Biochemist: The target is a Mesorhizobium protein with a DUF6916 domain, and the binder is a nanobody.

Target sequence: MASVSDFEQGQTFTIEAGGRQIPLELSAVKPIAASPRPGGGFSLLFKGPRDIALPQATYLFTGESGSHEIFIVPVAADATGRLYEAVFN

Starting nanobody: EVQLQESGGGLVQAGGSLRLSCAASGRTSSIFIVGWFRQAPGKEREFVAEINLDNGYTYYADSVKGRFTISRDNAKNTVYLQMNSLKPEDTAVYYCAAFTDDPIGDYYWGQGTQVTVSS

Computed backbone of the complex, before any changes:
């Protein structure tokens, strides 16, 4: 079960989609107030490459400390990349 | 394979309006995001706006919010960028881009259309 302690801002994760390994940087970890989740709710903001768009789906995120299945939603894009949010609530 | 053709660029006075079109052909059923980008001489290509065709949500760069509107006509496989209150700093080549979910990771660019805003 994923815990907020499994995630630290600045970590890079890799997902595999469309036969490609796609790097995503964890750009923010935000607590969620009044969450029923054991250990507290939180959200993650991931930044990926500008030239690859990931549809809303669950992906296997592989990092240095292990792997997690994470559901992400595209929420923004800017000049440097695309932003995706995961909510653990 | 997807092909994209932009149109609607031109010369316009500051404060004026233009509507850009991005017509898609080929294997269009896999497109789930269409976006607009622009590149001024000597600058990096920058994001302008995009629309997610699955959920209808739109996203805009801060520099164009309130002035530009992205929209779609699925029957014509066409996405539009309505540009109002144009400023000289909006002068650029505007590109549309299409992103596909089958396969994930593929994207396609148009050839671009010039927008020139004179003072």

Where is the site?

Structural biologist: It takes in the target's loop from R50 to Q56, the largely strand segment from P74 to R82, and A17, G18 and Y59. Numbering is sequential along each chain, with no antibody scheme. All structures and outcomes here are computed, and none is confirmed by experiment.

Biochemist: The starting nanobody, our baseline, has no reliable pose, so its contacts are unknown. Suppose I claim that F32M/Y59M/I104L, one replacement in each CDR, is predicted to bind about as well. True or false?

Structural biologist: False; the variant is predicted to bind worse. It has no reliable pose either, and the three effects can't be separated.

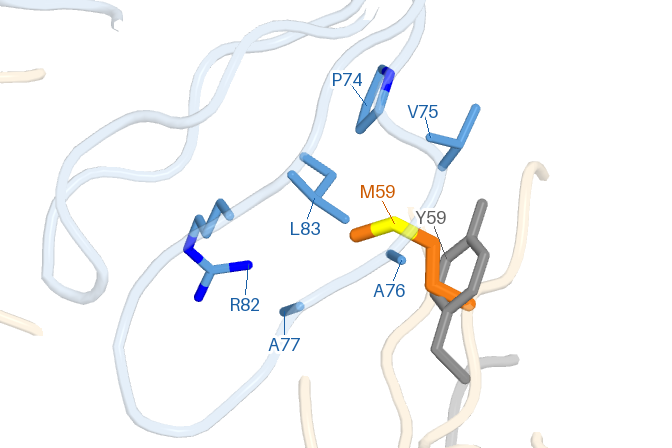
Binder Y59M near target P74 to A77 and R82, with the old side chain gray, the new one orange and target residues blue. Throughout, dashed lines are the polar contacts of just the one model drawn; a bond that most other predictions lack is treated as absent in the text.

Biochemist: How would you classify the predicted effect of F99L/T100L/I104V, all in CDR3: enhancing, neutral or detrimental?

Structural biologist: Neutral, so the baseline stays. Binder L99 rests on target A53 and binder V104 on target P55, while binder L100 finds no lasting partner. These nonpolar pairings look reasonable but bring no net gain.

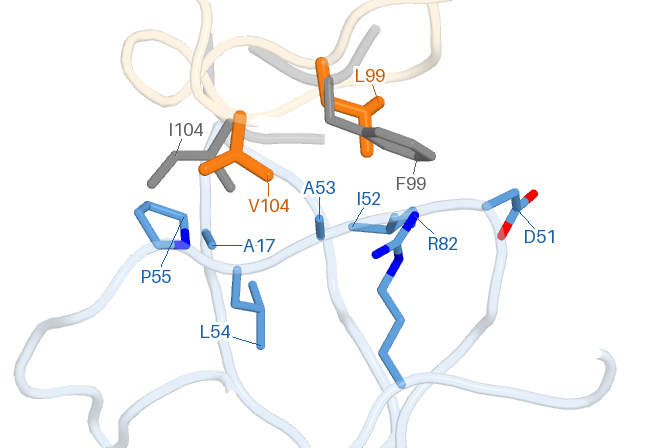
Binder I104V and F99L beside target I52, A53, L54 and P55.

Biochemist: Would I104M alone help or hurt the modelled interaction?

Structural biologist: Neither, really. Binder M104 hydrogen-bonds to target R20 through its backbone, which doesn't call for a methionine side chain.

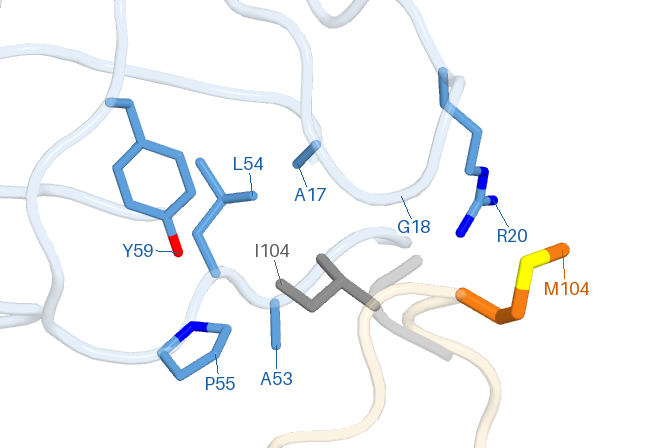
Binder I104M with target A17, G18, R20 and P55.

Biochemist: I33L changes a CDR1 residue whose contacts are also unknown. Is it true that predicted binding stays about equal?

Structural biologist: No, it improves, and this variant becomes the baseline. Binder L33 only grazes target A53 and R82, too little to explain the gain. Moving the side chain's branch point may help neighboring residues settle into place.

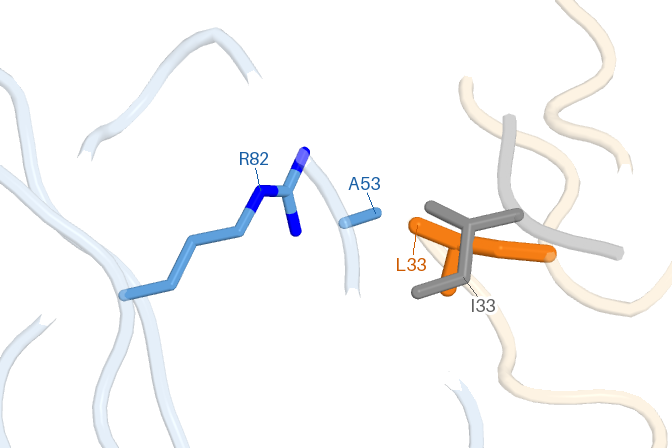
Binder I33L near target A53 and R82.

Biochemist: In this baseline, binder F32 lies against target A53, L54 and P55. Is F32M predicted to be enhancing, neutral or detrimental?

Structural biologist: Strongly detrimental, and the pose becomes uncertain. Methionine is hydrophobic too, so this nonpolar stretch probably needs the broad, rigid face of the ring.

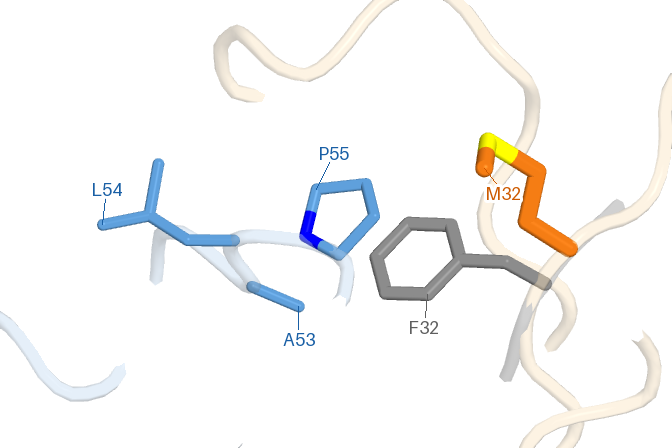
Binder F32M beside target A53, L54 and P55.

Biochemist: Binder Y59, in CDR2, packs against target A77 and hydrogen-bonds to its backbone. Should we expect Y59R to help or hurt?

Structural biologist: To hurt badly, leaving no dependable pose. The ring is lost, and a positive charge near target R50 and R82 may be repelled.

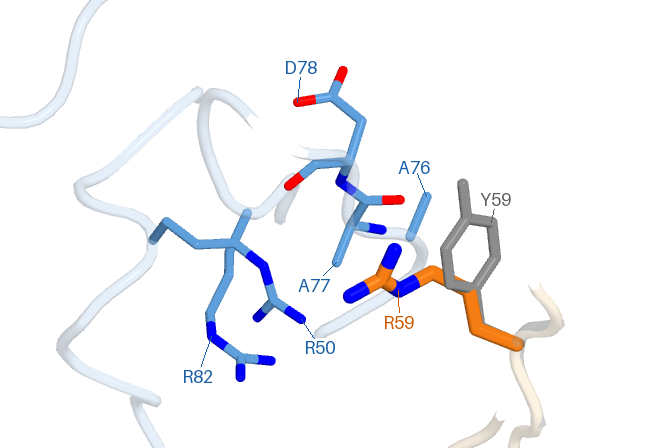
Binder Y59R, laid onto the earlier pose, with target R50, A77, D78 and R82.

Biochemist: Binder E50, also in CDR2, forms a salt bridge with target R82. True or false: E50G and the baseline bind about equally in the prediction?

Structural biologist: False; the variant is predicted to bind far worse, with no settled placement. Glycine has nothing to offer the arginine, which suggests the charge pair anchors the nanobody.

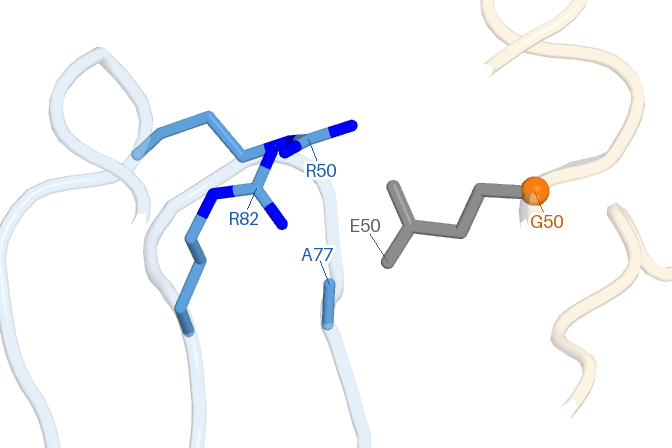
Binder E50G, laid onto the earlier pose, near target R50, A77 and R82.

Biochemist: Binder Y57 in CDR2 leans on target V75 and hydrogen-bonds to its backbone. How do you classify the computed effect of Y57A?

Structural biologist: Detrimental, and the pose is unreliable. Alanine is probably too small to cover the strand, and its side chain can't hydrogen-bond.

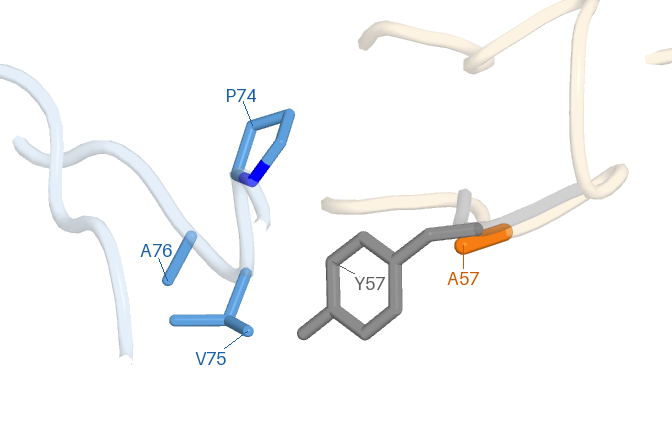
Binder Y57A beside target P74, V75 and A76.

Biochemist: Binder F99 sits against target A53. Would F99W help or hurt predicted binding?

Structural biologist: Neither, so the baseline keeps phenylalanine. Binder W99 still covers target A53, while binder Y59 loses its hydrogen bond to the target's A77 backbone. There seems to be room for a larger ring, but no reward.

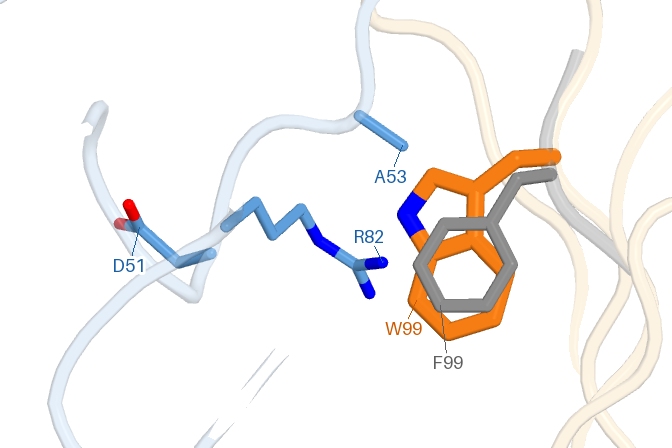
Binder F99W with target D51, A53 and R82.

Biochemist: Back to binder E50 and its salt bridge with target R82. Say I claim E50P leaves predicted affinity about unchanged?

Structural biologist: False; it falls steeply, and no trustworthy pose remains. Proline may strain the backbone, but glycine fares as poorly, so the missing carboxylate is the simplest shared explanation.

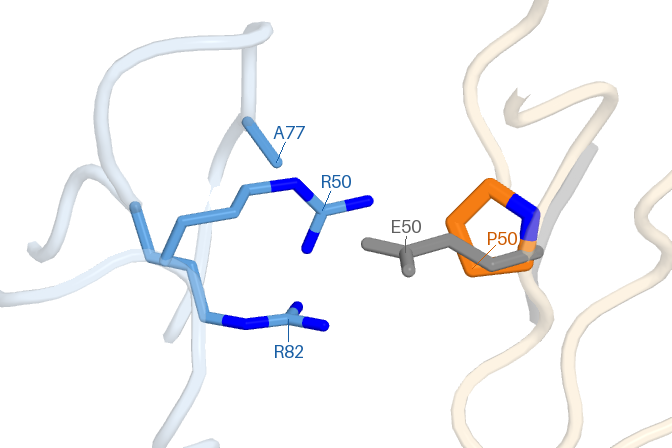
Binder E50P, laid onto the earlier pose, near target R50, A77 and R82.

Biochemist: Binder D54, in CDR2, just brushes target P55 and Q56. Where does the prediction put D54Y: enhancing, neutral or detrimental?

Structural biologist: Strongly enhancing, and it is the new baseline. Binder Y54 packs against target P55, Q56 and P74 and hydrogen-bonds to the Q56 backbone. Aromatic rings stack well on prolines, which likely explains why tyrosine suits this spot better than a small charged group.

The neighbors adjust too. Binder F32 reaches target P74, and binder N52 and N55 hydrogen-bond to the backbone of target P74 and V75, respectively. Binder Y57 stops packing on target V75, and binder Y59 gives up its bond to target A77.

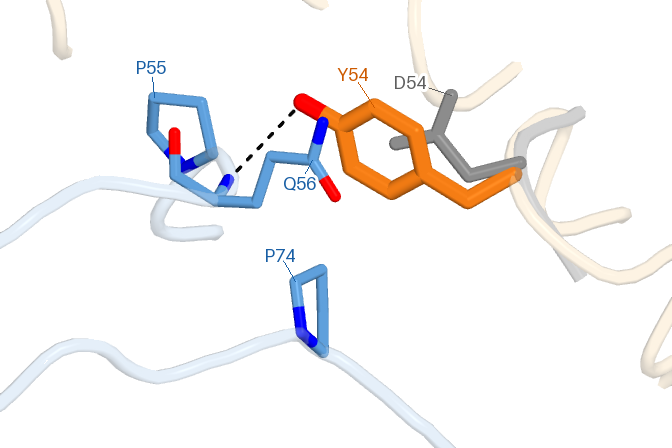
Binder D54Y, with the old binder laid onto the new pose, among target P55, Q56 and P74.

Biochemist: Binder F99 still rests on target A53. Is F99Q expected to help or hurt?

Structural biologist: Hurt. Binder Q99 hardly reaches target A53, binder F32 leaves target P74, and binder N55 shifts its backbone partner from target V75 to P74. Tryptophan is tolerated here, as is leucine among other replacements, so the position seems to prefer a nonpolar side chain.

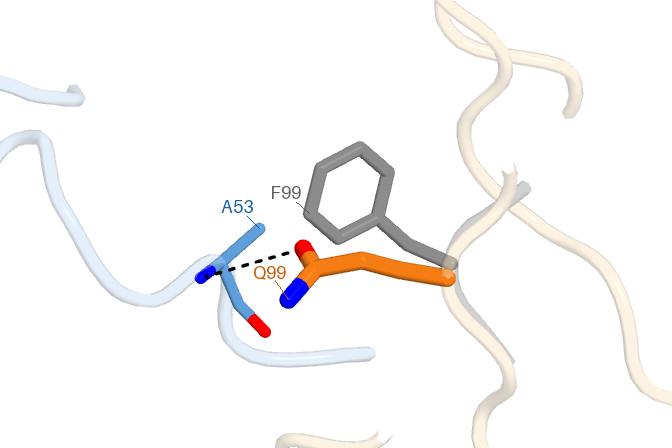
Binder F99Q beside target A53.

Biochemist: Binder N52 hydrogen-bonds to the backbone of target P74. True or false: the N52S variant is predicted to match the baseline?

Structural biologist: True, roughly, and the baseline stays. Binder S52 makes no lasting contact, but binder N55 moves from target V75 to take over the P74 bond. Binder Y57 gains packing on target P74 and V75 and loses a hydrogen bond to the A77 backbone, while binder F32 slips off P74. These exchanges appear to cancel out.

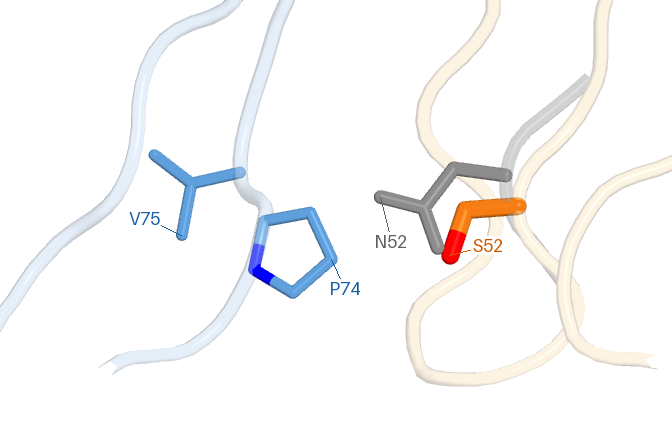
Binder N52S near target P74 and V75.

Biochemist: Binder D101, in CDR3, packs against target P55. How would you class D101Y for predicted affinity?

Structural biologist: Strongly detrimental. Binder Y101 still touches target P55, and binder Y57 gains packing on target V75. However, binder Y54, N55 and Y57 lose their hydrogen bonds to the backbone of target Q56, V75 and A77, respectively. Another bulky ring at this proline may push CDR2 out of position.

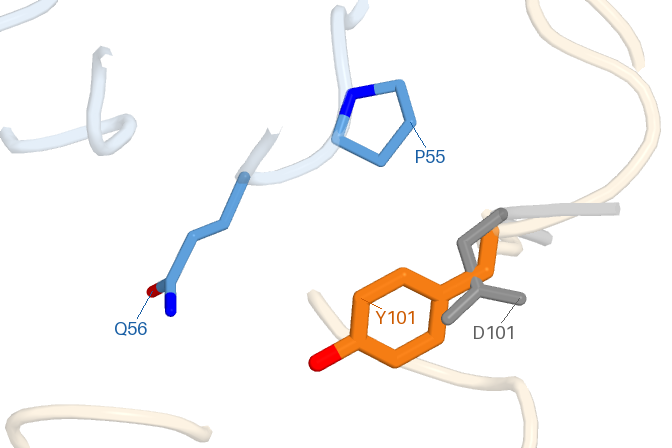
Binder D101Y with target P55 and Q56.

Biochemist: Binder D101 touches target P55, whereas binder P103 and Y107, also in CDR3, have no stable target contact. Would D101E/P103E/Y107H help or hurt in the prediction?

Structural biologist: Help, and all three carry into the baseline. Binder E101 stays on target P55, binder E103 and H107 have no lasting partners, and binder F32 loses its contact with target P74. The contacts don't explain the gain, and no single replacement can take the credit.

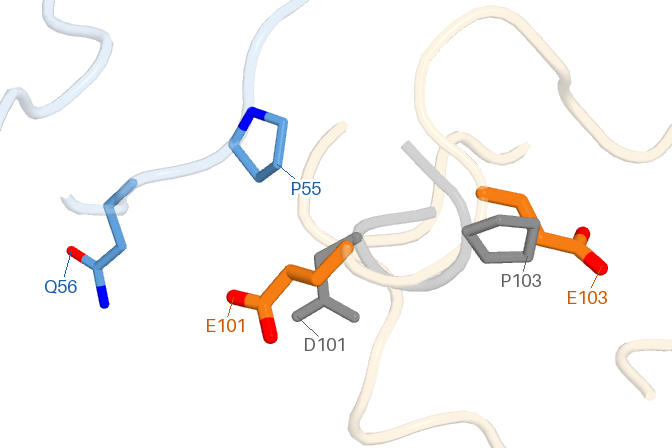
Binder D101E and P103E near target P55 and Q56.

Biochemist: Binder Y57 now packs against target A76 and hydrogen-bonds to the A77 backbone. Is it true that Y57R should bind about as well, by the computation?

Structural biologist: No, it is predicted to bind worse. Binder R57 merely skims target V75 and A76, without the hydrogen bond. Together with the alanine result, this suggests the strand needs tyrosine's flat surface and hydroxyl, which length alone can't replace.

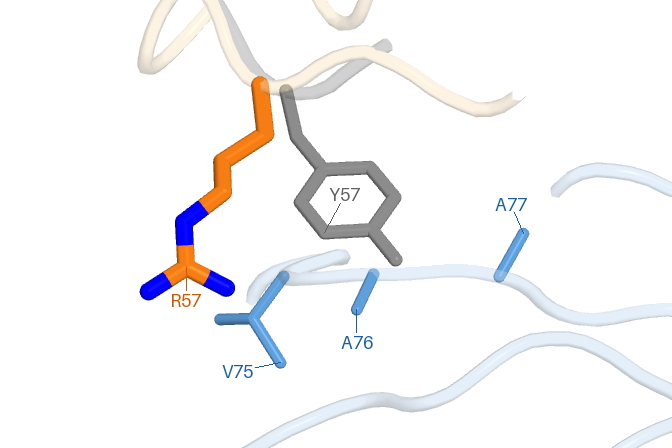
Binder Y57R along target V75, A76 and A77.

Biochemist: Binder F32 covers target A53, L54 and P55. Binder Y54 contacts target P55, Q56 and P74, and binder Y59 now contacts target R50, A77, D78 and A79; they hydrogen-bond to the Q56 and A79 backbone, respectively. Is F32Y/Y54D/Y59V predicted to be enhancing, neutral or detrimental?

Structural biologist: Strongly detrimental, with no credible pose. Y54D reverses a large predicted gain and probably contributes. Valine can't replace the ring or hydroxyl at binder position 59, and a hydroxyl at 32 may sit poorly on a nonpolar patch, but their shares are unknown.

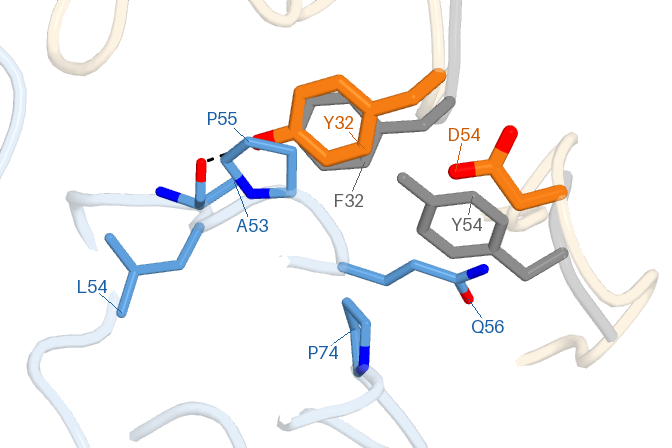
Binder F32Y and Y54D with target A53, L54, P55, Q56 and P74.

Biochemist: Which design comes out best overall?

Structural biologist: The one carrying I33L/D54Y/D101E/P103E/Y107H. It has a confidently modelled interface and is predicted to bind far better than the start.

Its sequence: EVQLQESGGGLVQAGGSLRLSCAASGRTSSIFLVGWFRQAPGKEREFVAEINLYNGYTYYADSVKGRFTISRDNAKNTVYLQMNSLKPEDTAVYYCAAFTEDEIGDHYWGQGTQVTVSS

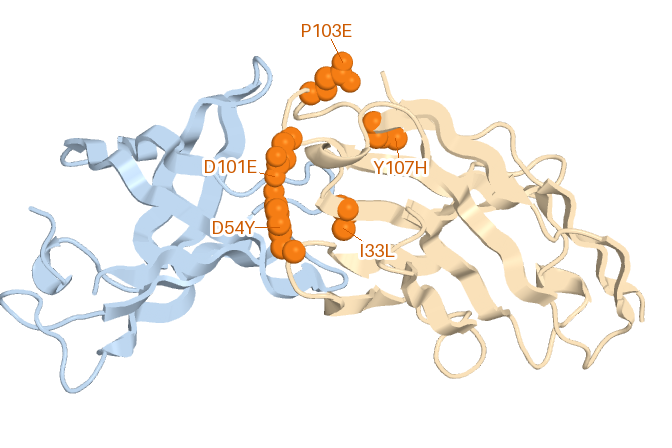
The whole final complex, target pale blue and binder pale orange, with side chains that differ from the start as orange spheres.

Biochemist: So what does this target want from a binder?

Structural biologist: The predictions favor aromatic rings on its small nonpolar residues and prolines: binder F32 over target A53 to P55, and binder Y54 against target P55 and P74. Along the target's V75 to A79 stretch, they favor binder Y57 and Y59, which combine packing with hydrogen bonds to the backbone. Binder N55 and N52 add such bonds, though serine serves at 52. They also favor an acid at binder position 50, where the final design pairs glutamate with target R50 and R82.

In supporting roles, the predictions prefer leucine to isoleucine at binder position 33, a nonpolar side chain at 99, and aspartate or glutamate at 101. Binder I104 lies against target A17, G18, I52 and P55, though its replacements are compared only with the poorly placed start. The changes the predictions argue against, all on the binder, are removing the acid at 50, giving up the rings at 32, 54, 57 or 59, placing glutamine at 99, and crowding 101 with tyrosine.